Tuning a nanobody against an EthD domain

An arginine stands out from a helix on our target, an EthD domain-containing protein from Chloroflexota, offering both a positive tip and a long, greasy stalk. The binder that meets it is a 121-residue nanobody.

Target sequence: MQKLVFVLQLRDDMGREEALRYWREAHGPIACKLPGLKKYVQDHATAALEGDLQFGGVAELWFDSREALESALASPEWRATLADVPNFAVLERSWGALVDEVAVV

Starting nanobody: EVQLVESGGGLVQPGGSLRLSCAASGRITSSYDMGWFRQAPGKGRELVASIFDSGGRTYYPDSVEGRFTISRDNAKRMVYLQMNSLRAEDTAVYYCAAWKVTGVFTLIQYWGQGTQVTVSS

Backbone model:
């Protein structure tokens, strides 16, 4: 399994609950159309451990292989997913990475 | 100067049809994906149709699949949305959009001003 992690910054001009609802209910179905996507999880940040919340949440996306993941990132479905992000988040202040998921326990 | 100008909105009865048009100017070329988003009162804006570069593949969410058809004419720089079997829940402002992604997640995106569609008896 190969995994993409994407850390999202929510729009400042939108209520937090409204942006998270949009992410779950409107954006989620768009992202679910990615070719080869096996699992999709949204982590909605609820509270900072200290200080202020530094982000809105984390998207986690799983693919069977690196090749499947790279193919999805080149797909029209990926472009449509990104085109929808500004409806709830600030893409320029968000960031992503490919990760190896290591289960320690 | 990039502009997207929508037309074709209006009032229609349930079960009726409308065709929206979007005229693109400036740097918008066949290398841009194009599509339609809609925003109902009190709701977020949602994607309802995409047509990917060169007028090839299309995408529709389940809520409109089978009822809406997007097409494009690259020579005329036009994008169309044929909306059939309209329902009250399709009432919204419809926005034309054009976008391009460079690298993995660098988005270039343009929006029109919107056209109102009202489905009411």
């Amino acid at each position: 399994m190969q995994k993409l992690v994407f850390v999202l910054q929510l729009r400042d001009d939108m209520g937090r609950e409204e942006a998270l609802r949009y992410w779950r209910e409107a954006h989620g179905p768009i992202a679910c159309k990615l070719p080869g996507l096996k699992k999709y999880v949204q982590d909605h940040a609820t509270a900072a451990l200290e200080g202020d919340l530094q982000f809105g949440g984390v998207a986690e996306l799983w693919f069977d292989s690196r090749e499947a993941l790279e193919s999805a990132l080149a797909s029209p479905e990926w472009r449509a997913t990104l085109a929808d992000v500004p409806n709830f988040a600030v893409l320029e202040r968000s960031w992503g990475a490919l990760v190896d998921e290591v289960a320690v326990v | 100067e990039v502009q997207l100008v929508e037309s074709g909105g209006g009032l229609v009865q349930p079960g009726g049809s409308l065709r929206l048009s979007c005229a693109a100017s400036g740097r918008i070329t066949s290398s841009y994906d194009m599509g339609w988003f809609r925003q109902a009162p009190g709701k977020g804006r949602e994607l309802v149709a995409s047509i990917f570069d060169s007028g090839g593949r299309t995408y529709y969410p389940d809520s409109v699949e089978g009822r809406f058809t997007i097409s494009r004419d690259n020579a005329k720089r036009m994008v169309y949305l044929q909306m059939n079997s309209l329902r009250a829940e399709d009432t919204a402002v419809y926005y034309c959009a054009a976008w391009k992604v460079t690298g993995v997640f660098t988005l270039i995106q343009y929006w029109g001003q919107g056209t109102q569609v009202t489905v009411s008896s």

Numbering runs sequentially along each chain, with no antibody scheme. Every structure and effect here comes from computer prediction, and none is measured.

That arginine is R79. At the start, the binder's CDR1 and CDR2 loops reach it with D33 and D53, CDR3 lies along the same helix and extends to the target's F6 and L91, and the framework meets the target's Y22, I30 and N87. Each round alters the running best, initially this starting design.

Round 1. There is reason to expect that L107→E makes binding much weaker. In CDR3, leucine nestles among the target's L82, A83, P86 and L91. Glutamate keeps only L91 and brings its negative charge near the target's E92, and the whole binder shifts. Lost hydrophobic contact and charge repulsion are both likely culprits. L107 stays.

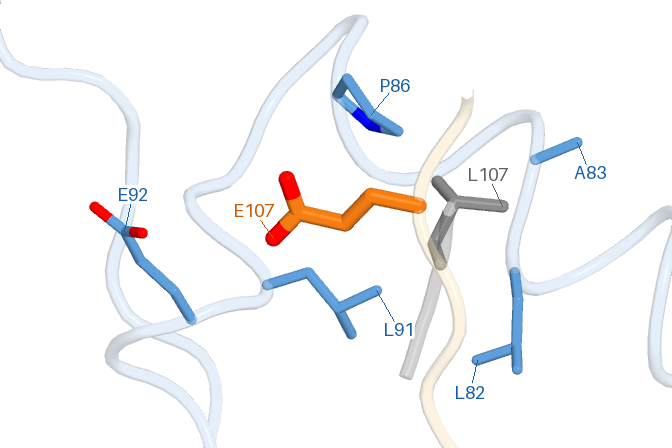
L107→E beside the target's L82, A83, P86, L91 and E92, with the old side chain gray, the new one orange and target residues blue. These views use one predicted model apiece and draw its polar contacts as dashes; the text follows the consensus of the predictions, so the two can differ.

Round 2. Here's my read on L107→F: probably a large loss in affinity. Phenylalanine is hydrophobic and touches the same target residues as leucine, so the contacts don't explain the drop. Perhaps a rigid, flat ring fits this patch poorly. The swap is dropped.

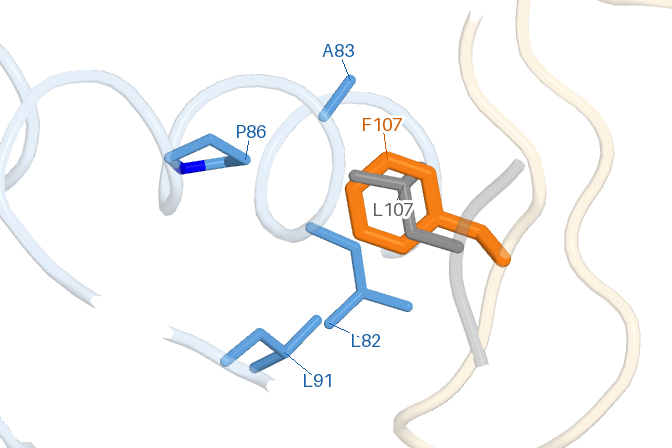
L107→F among the target's L82, A83, P86 and L91.

Round 3. V101→E, within CDR3, is predicted to disfavor binding. Valine rests against the target's R79 and L82. Glutamate still touches R79 but forms no salt bridge and gives up L82, while the binder's L107 loses P86 and L91. Nonpolar contact seems more useful here than an opposite charge beside the arginine, and V101 remains.

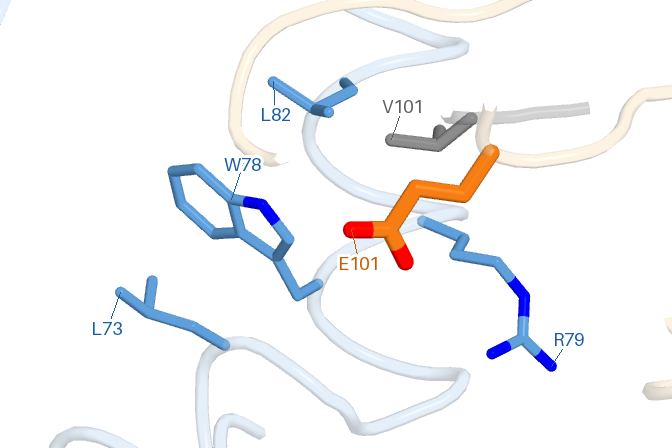
V101→E with the target's L73, W78, R79 and L82.

Round 4. F52→Y with L107→F gets a computed call of much worse. In CDR2, tyrosine keeps phenylalanine's contact with the target's P76 but loses A80, while F107 again touches the same neighbors as leucine. Since L107→F does badly alone, this says little about the tyrosine. Neither is kept.

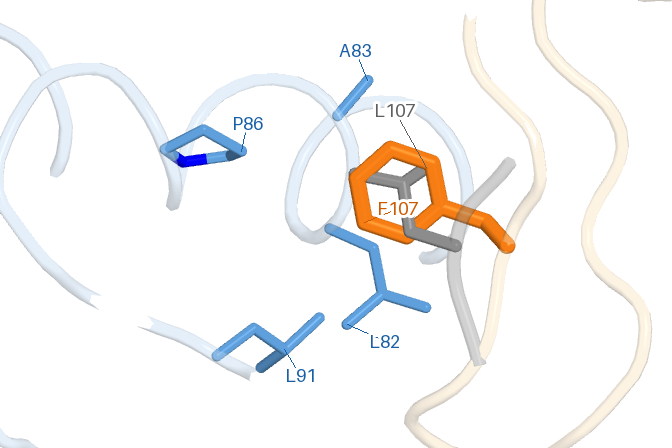
L107→F, one of this round's swaps, against the target's L82, A83, P86 and L91.

Round 5. When L107→N is introduced into the running best, predicted binding is weakened. Of leucine's partners on the target, asparagine holds only L91. The binder shifts, and its framework loses touch with the target's Y22 and I30. A neutral polar group also fares poorly, then, which suggests that charge is only part of glutamate's trouble. Leucine stays.

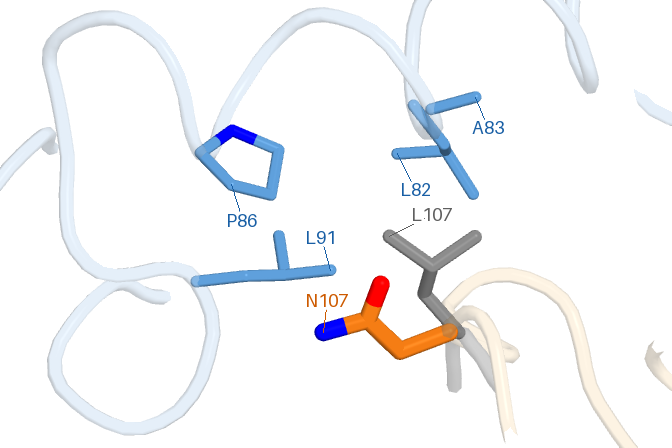
L107→N near the target's L82, A83, P86 and L91.

Round 6. Over in CDR2, R57→Y in the binder is expected to weaken binding. Arginine leans on the target's P76 and forms a salt bridge with E77. Tyrosine touches both but cannot pair charges, and the binder's W99 loses contact with R79. Either loss might contribute, and the swap is set aside.

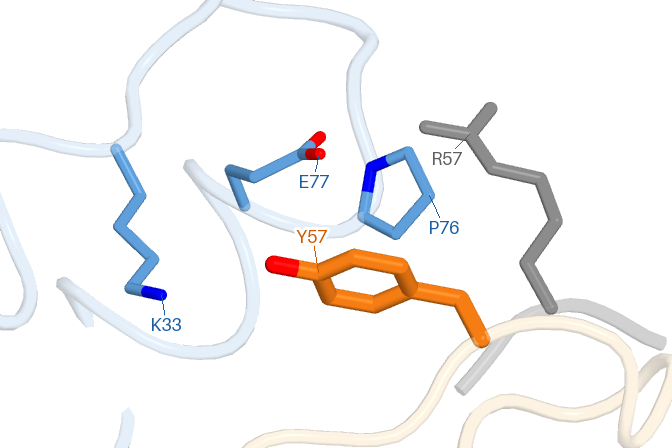
R57→Y with the target's K33, P76 and E77.

Round 7. There is reason to expect that F105→I makes binding stronger. This CDR3 phenylalanine touches the target's F6, on a strand, and L82. Isoleucine keeps only F6, so the contacts offer no clear explanation, though they suggest that reaching L82 from here is optional. I105 joins the running best.

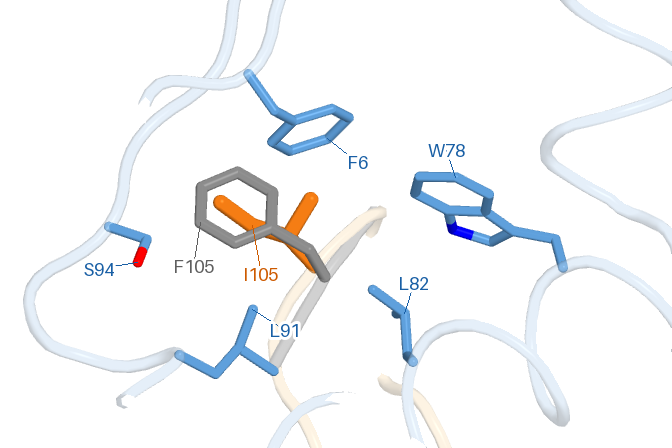
F105→I with the target's F6, W78, L82, L91 and S94.

Round 8. My read on L107→I: probably a loss in affinity. Isoleucine still meets the target's L82 and A83 but misses P86 and L91. It has the same atoms as leucine but branches closer to the backbone, so shape appears to matter here along with greasiness. L107 is retained.

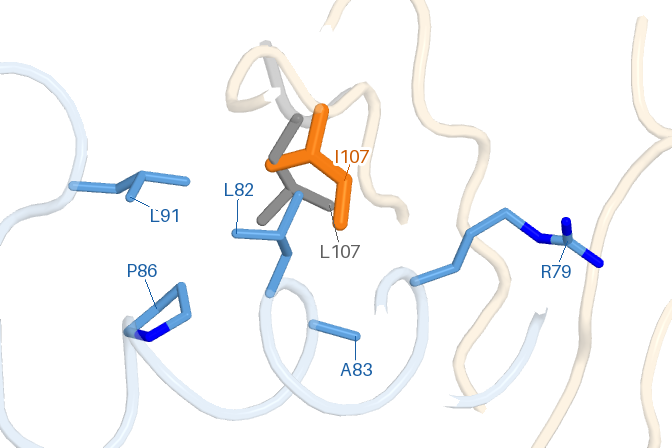
L107→I beside the target's R79, L82, A83, P86 and L91.

Round 9. D33→N and S50→G, within CDR1 and CDR2, are together predicted to disfavor binding heavily. The binder's D33 forms a salt bridge with the target's R79, and S50 only grazes A80. The variant has no reliable placement on the target. Losing the charge pair is a plausible cause, but glycine could also loosen the backbone, and the effects can't be separated. Both are discarded.

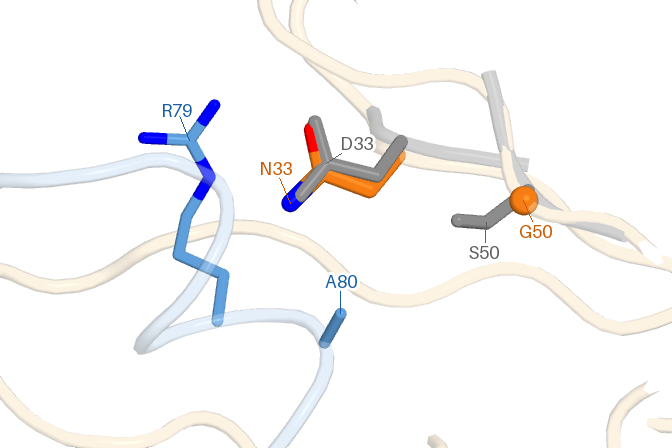
D33→N and S50→G near the target's R79 and A80, with the variant overlaid on the earlier design's pose.

Round 10. For I105→T, the computed call is no real difference. Threonine, also branched but smaller and partly polar, keeps the contact with the target's F6. Elsewhere the binder's V104 gains contact with W78, and its R45 loses a hydrogen bond to N87. The position seems to tolerate some polarity, but I105 stays.

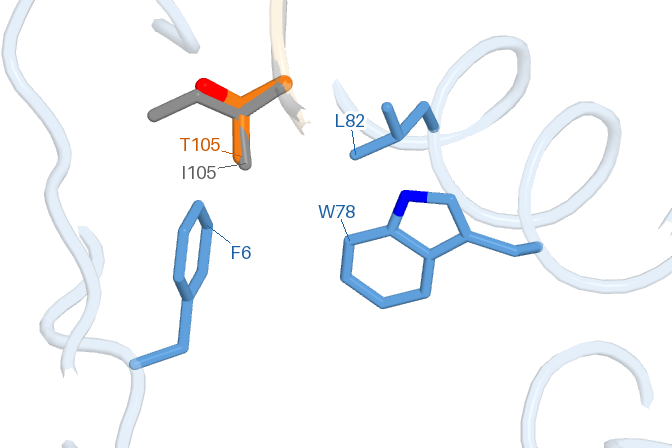
I105→T with the target's F6, W78 and L82.

Round 11. When R57→S and Q109→M enter the running best, predicted binding improves. Serine gives up the salt bridge to the target's E77 and finds no lasting partner. In CDR3, methionine trades glutamine's hydrogen bond to the backbone of the target's A83 for nonpolar contact with that residue. Neither swap can claim the credit alone, but the E77 bridge looks dispensable in this combination. Both carry forward.

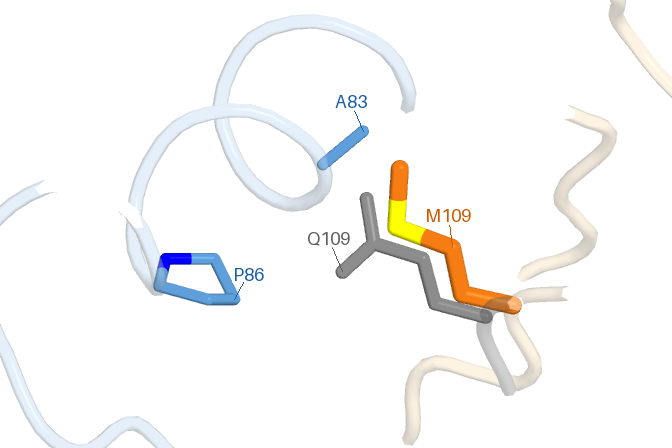
Q109→M beside the target's A83 and P86.

Round 12. In CDR2, D53→E in the binder is expected to leave binding about as it is. In the current running best, aspartate has no consistent hold on the target, whereas the longer glutamate forms a salt bridge with R79. Perhaps that adds little because the binder's D33 already pairs with the arginine. D53 remains.

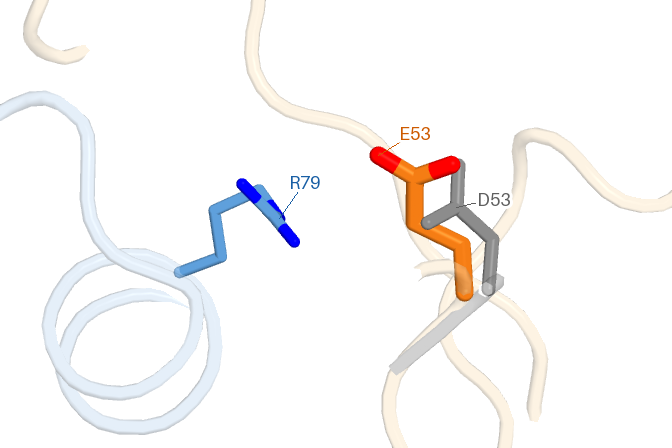
D53→E and the target's R79.

Round 13. There is reason to expect that S50→K makes binding far weaker. Serine just brushes the target's A80, and with lysine the binder has no trustworthy modelled position. A long, positive side chain may crowd the helix or repel the nearby R79. Even a residue with little contact can be hard to replace, and S50 stays.

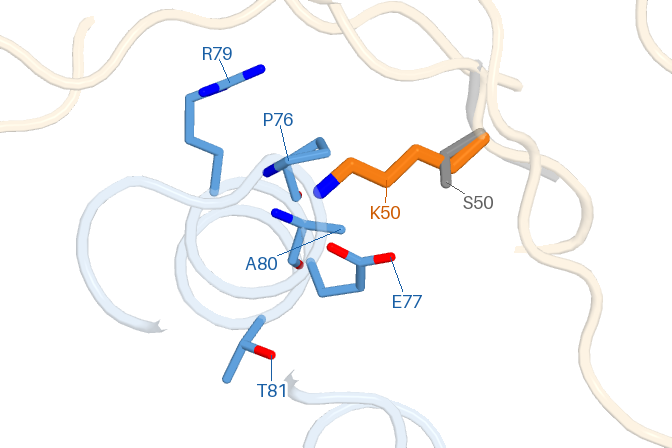
S50→K near the target's P76, E77, R79, A80 and T81, with the variant overlaid on the earlier design's pose.

Round 14. Here's my read on V104→L: probably no real difference in affinity. Both CDR3 residues touch the target's L73 and make a backbone hydrogen bond to W78. That bond needs no particular side chain, which may be why the extra carbon matters so little. Valine is kept.

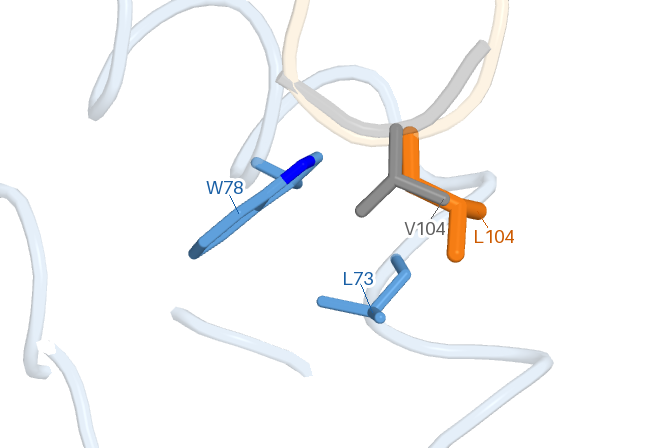
V104→L with the target's L73 and W78.

Round 15. I105→L and L107→N, both within CDR3, are predicted to disfavor binding strongly. L105 keeps the target's F6 and adds W78 and W95, but N107 merely skims L82, A83 and L91 and loses P86. The asparagine is suspect after round 5, although L105 is never tested alone. Neither carries forward.

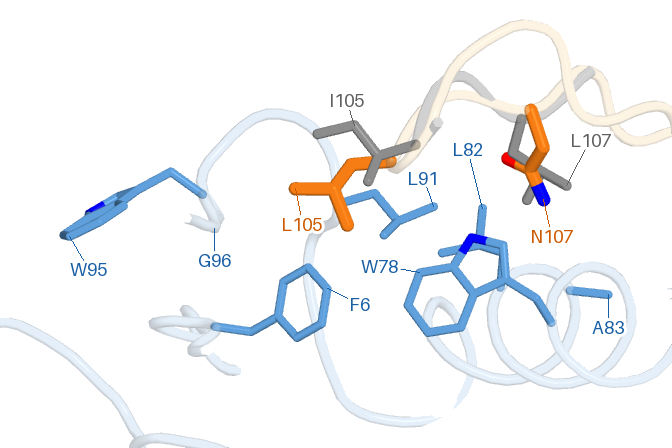
I105→L and L107→N with the target's F6, W78, L82, A83, L91 and W95.

Round 16. On V101→N, the computed call is worse. Like glutamate before it, asparagine keeps the target's R79 and loses L82, and the binder's L107 again lets go of P86 and L91. The binder's W99 also loses a hydrogen bond to the R79 backbone. The repeated pattern suggests that valine helps seat the surrounding loop, and it stays.

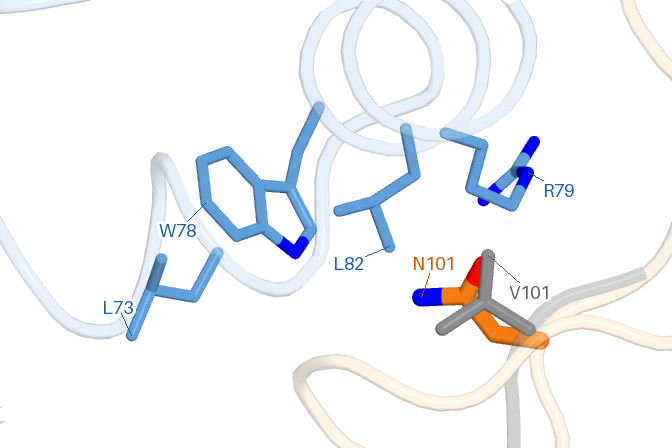
V101→N with the target's L73, W78, R79 and L82.

Round 17. With I105→W introduced into the running best, predicted binding is essentially unchanged. Tryptophan reaches past the target's F6 to L82, L91 and S94, while the binder's D33 and R45 lose some contact with R79 and N87, respectively. Since threonine and tryptophan both match isoleucine, size alone can't account for round 7. I105 remains.

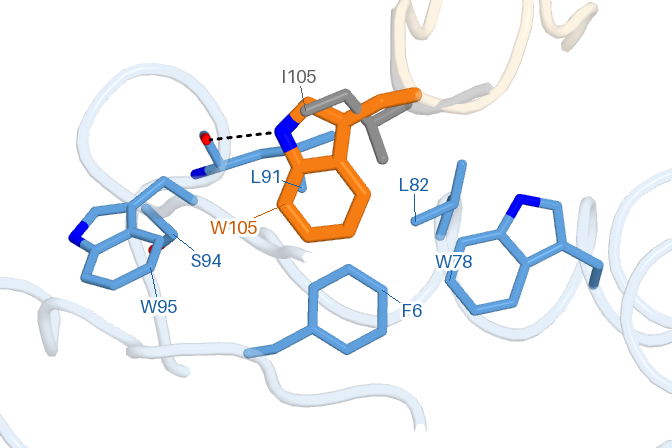
I105→W among the target's F6, W78, L82, L91, S94 and W95.

Round 18. Back in CDR2, F52→S in the binder is expected to strengthen binding. Serine still touches the target's P76. The binder's S57 now meets P76 too and hydrogen-bonds to E77, and its Y59 gains P29, though its R45 loses a backbone hydrogen bond to N87. Removing the ring may let CDR2 settle closer to the target. S52 joins the running best.

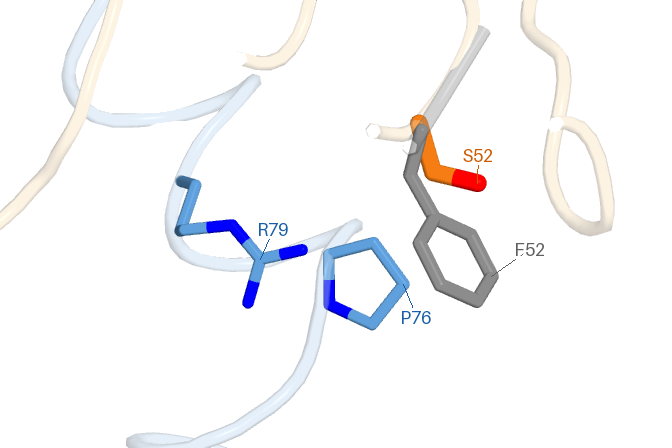
F52→S beside the target's P76 and R79.

Round 19. There is reason to expect that D33→E makes binding weaker. Glutamate preserves the contact and salt bridge with the target's R79, but the binder's D53, which pairs with R79 in this running best, loses its bridge. The longer acid may hold the arginine in a way that suits its neighbor less well. D33 stays.

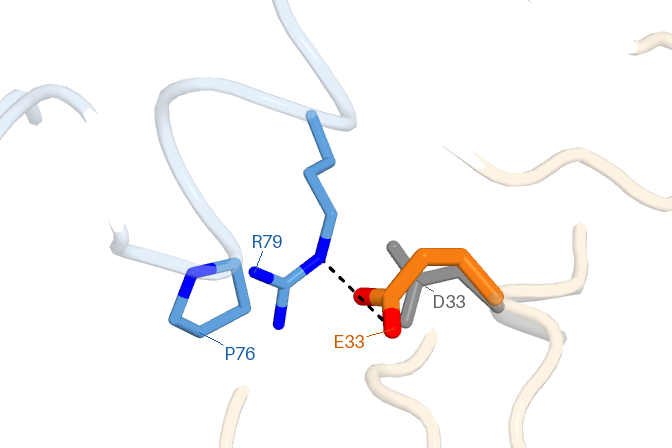
D33→E with the target's P76 and R79.

The best design overall is the one from round 18, carrying F52→S, R57→S, F105→I and Q109→M. It is predicted to bind much better than the start, and its interface is modelled with confidence.

Final nanobody: EVQLVESGGGLVQPGGSLRLSCAASGRITSSYDMGWFRQAPGKGRELVASISDSGGSTYYPDSVEGRFTISRDNAKRMVYLQMNSLRAEDTAVYYCAAWKVTGVITLIMYWGQGTQVTVSS

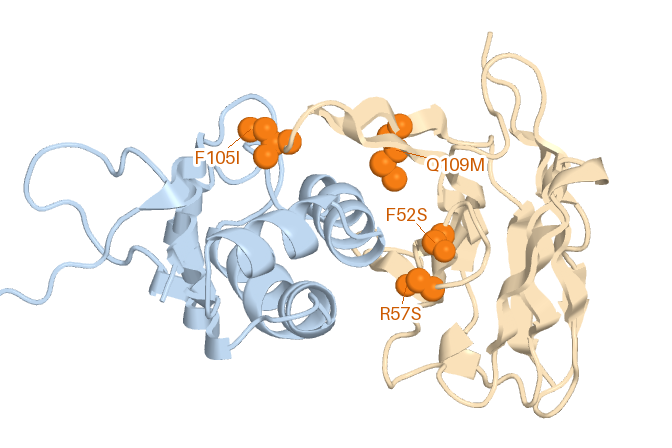
The final complex, with the target pale blue, the binder pale orange and side chains that differ from the start as orange spheres.

So what does this target want? The predictions favor a binder that surrounds the target's R79 with both charge and nonpolar contact: a short acid at binder position 33, another acid at 53, and W99 (never varied here) and V101 alongside. They favor leucine at 107, which spans the target's L82, A83, P86 and L91 and outperforms every replacement tried.

In CDR2, the predictions favor small residues, with serine at 50 and 52, and at 57 when accompanied by methionine at 109. Binder position 104 accepts valine or leucine, while 105 does equally well against the target's F6 with isoleucine, threonine or tryptophan. The things to avoid are polar side chains at 101 and 107, phenylalanine or isoleucine at 107, lysine at 50 and a longer acid at 33.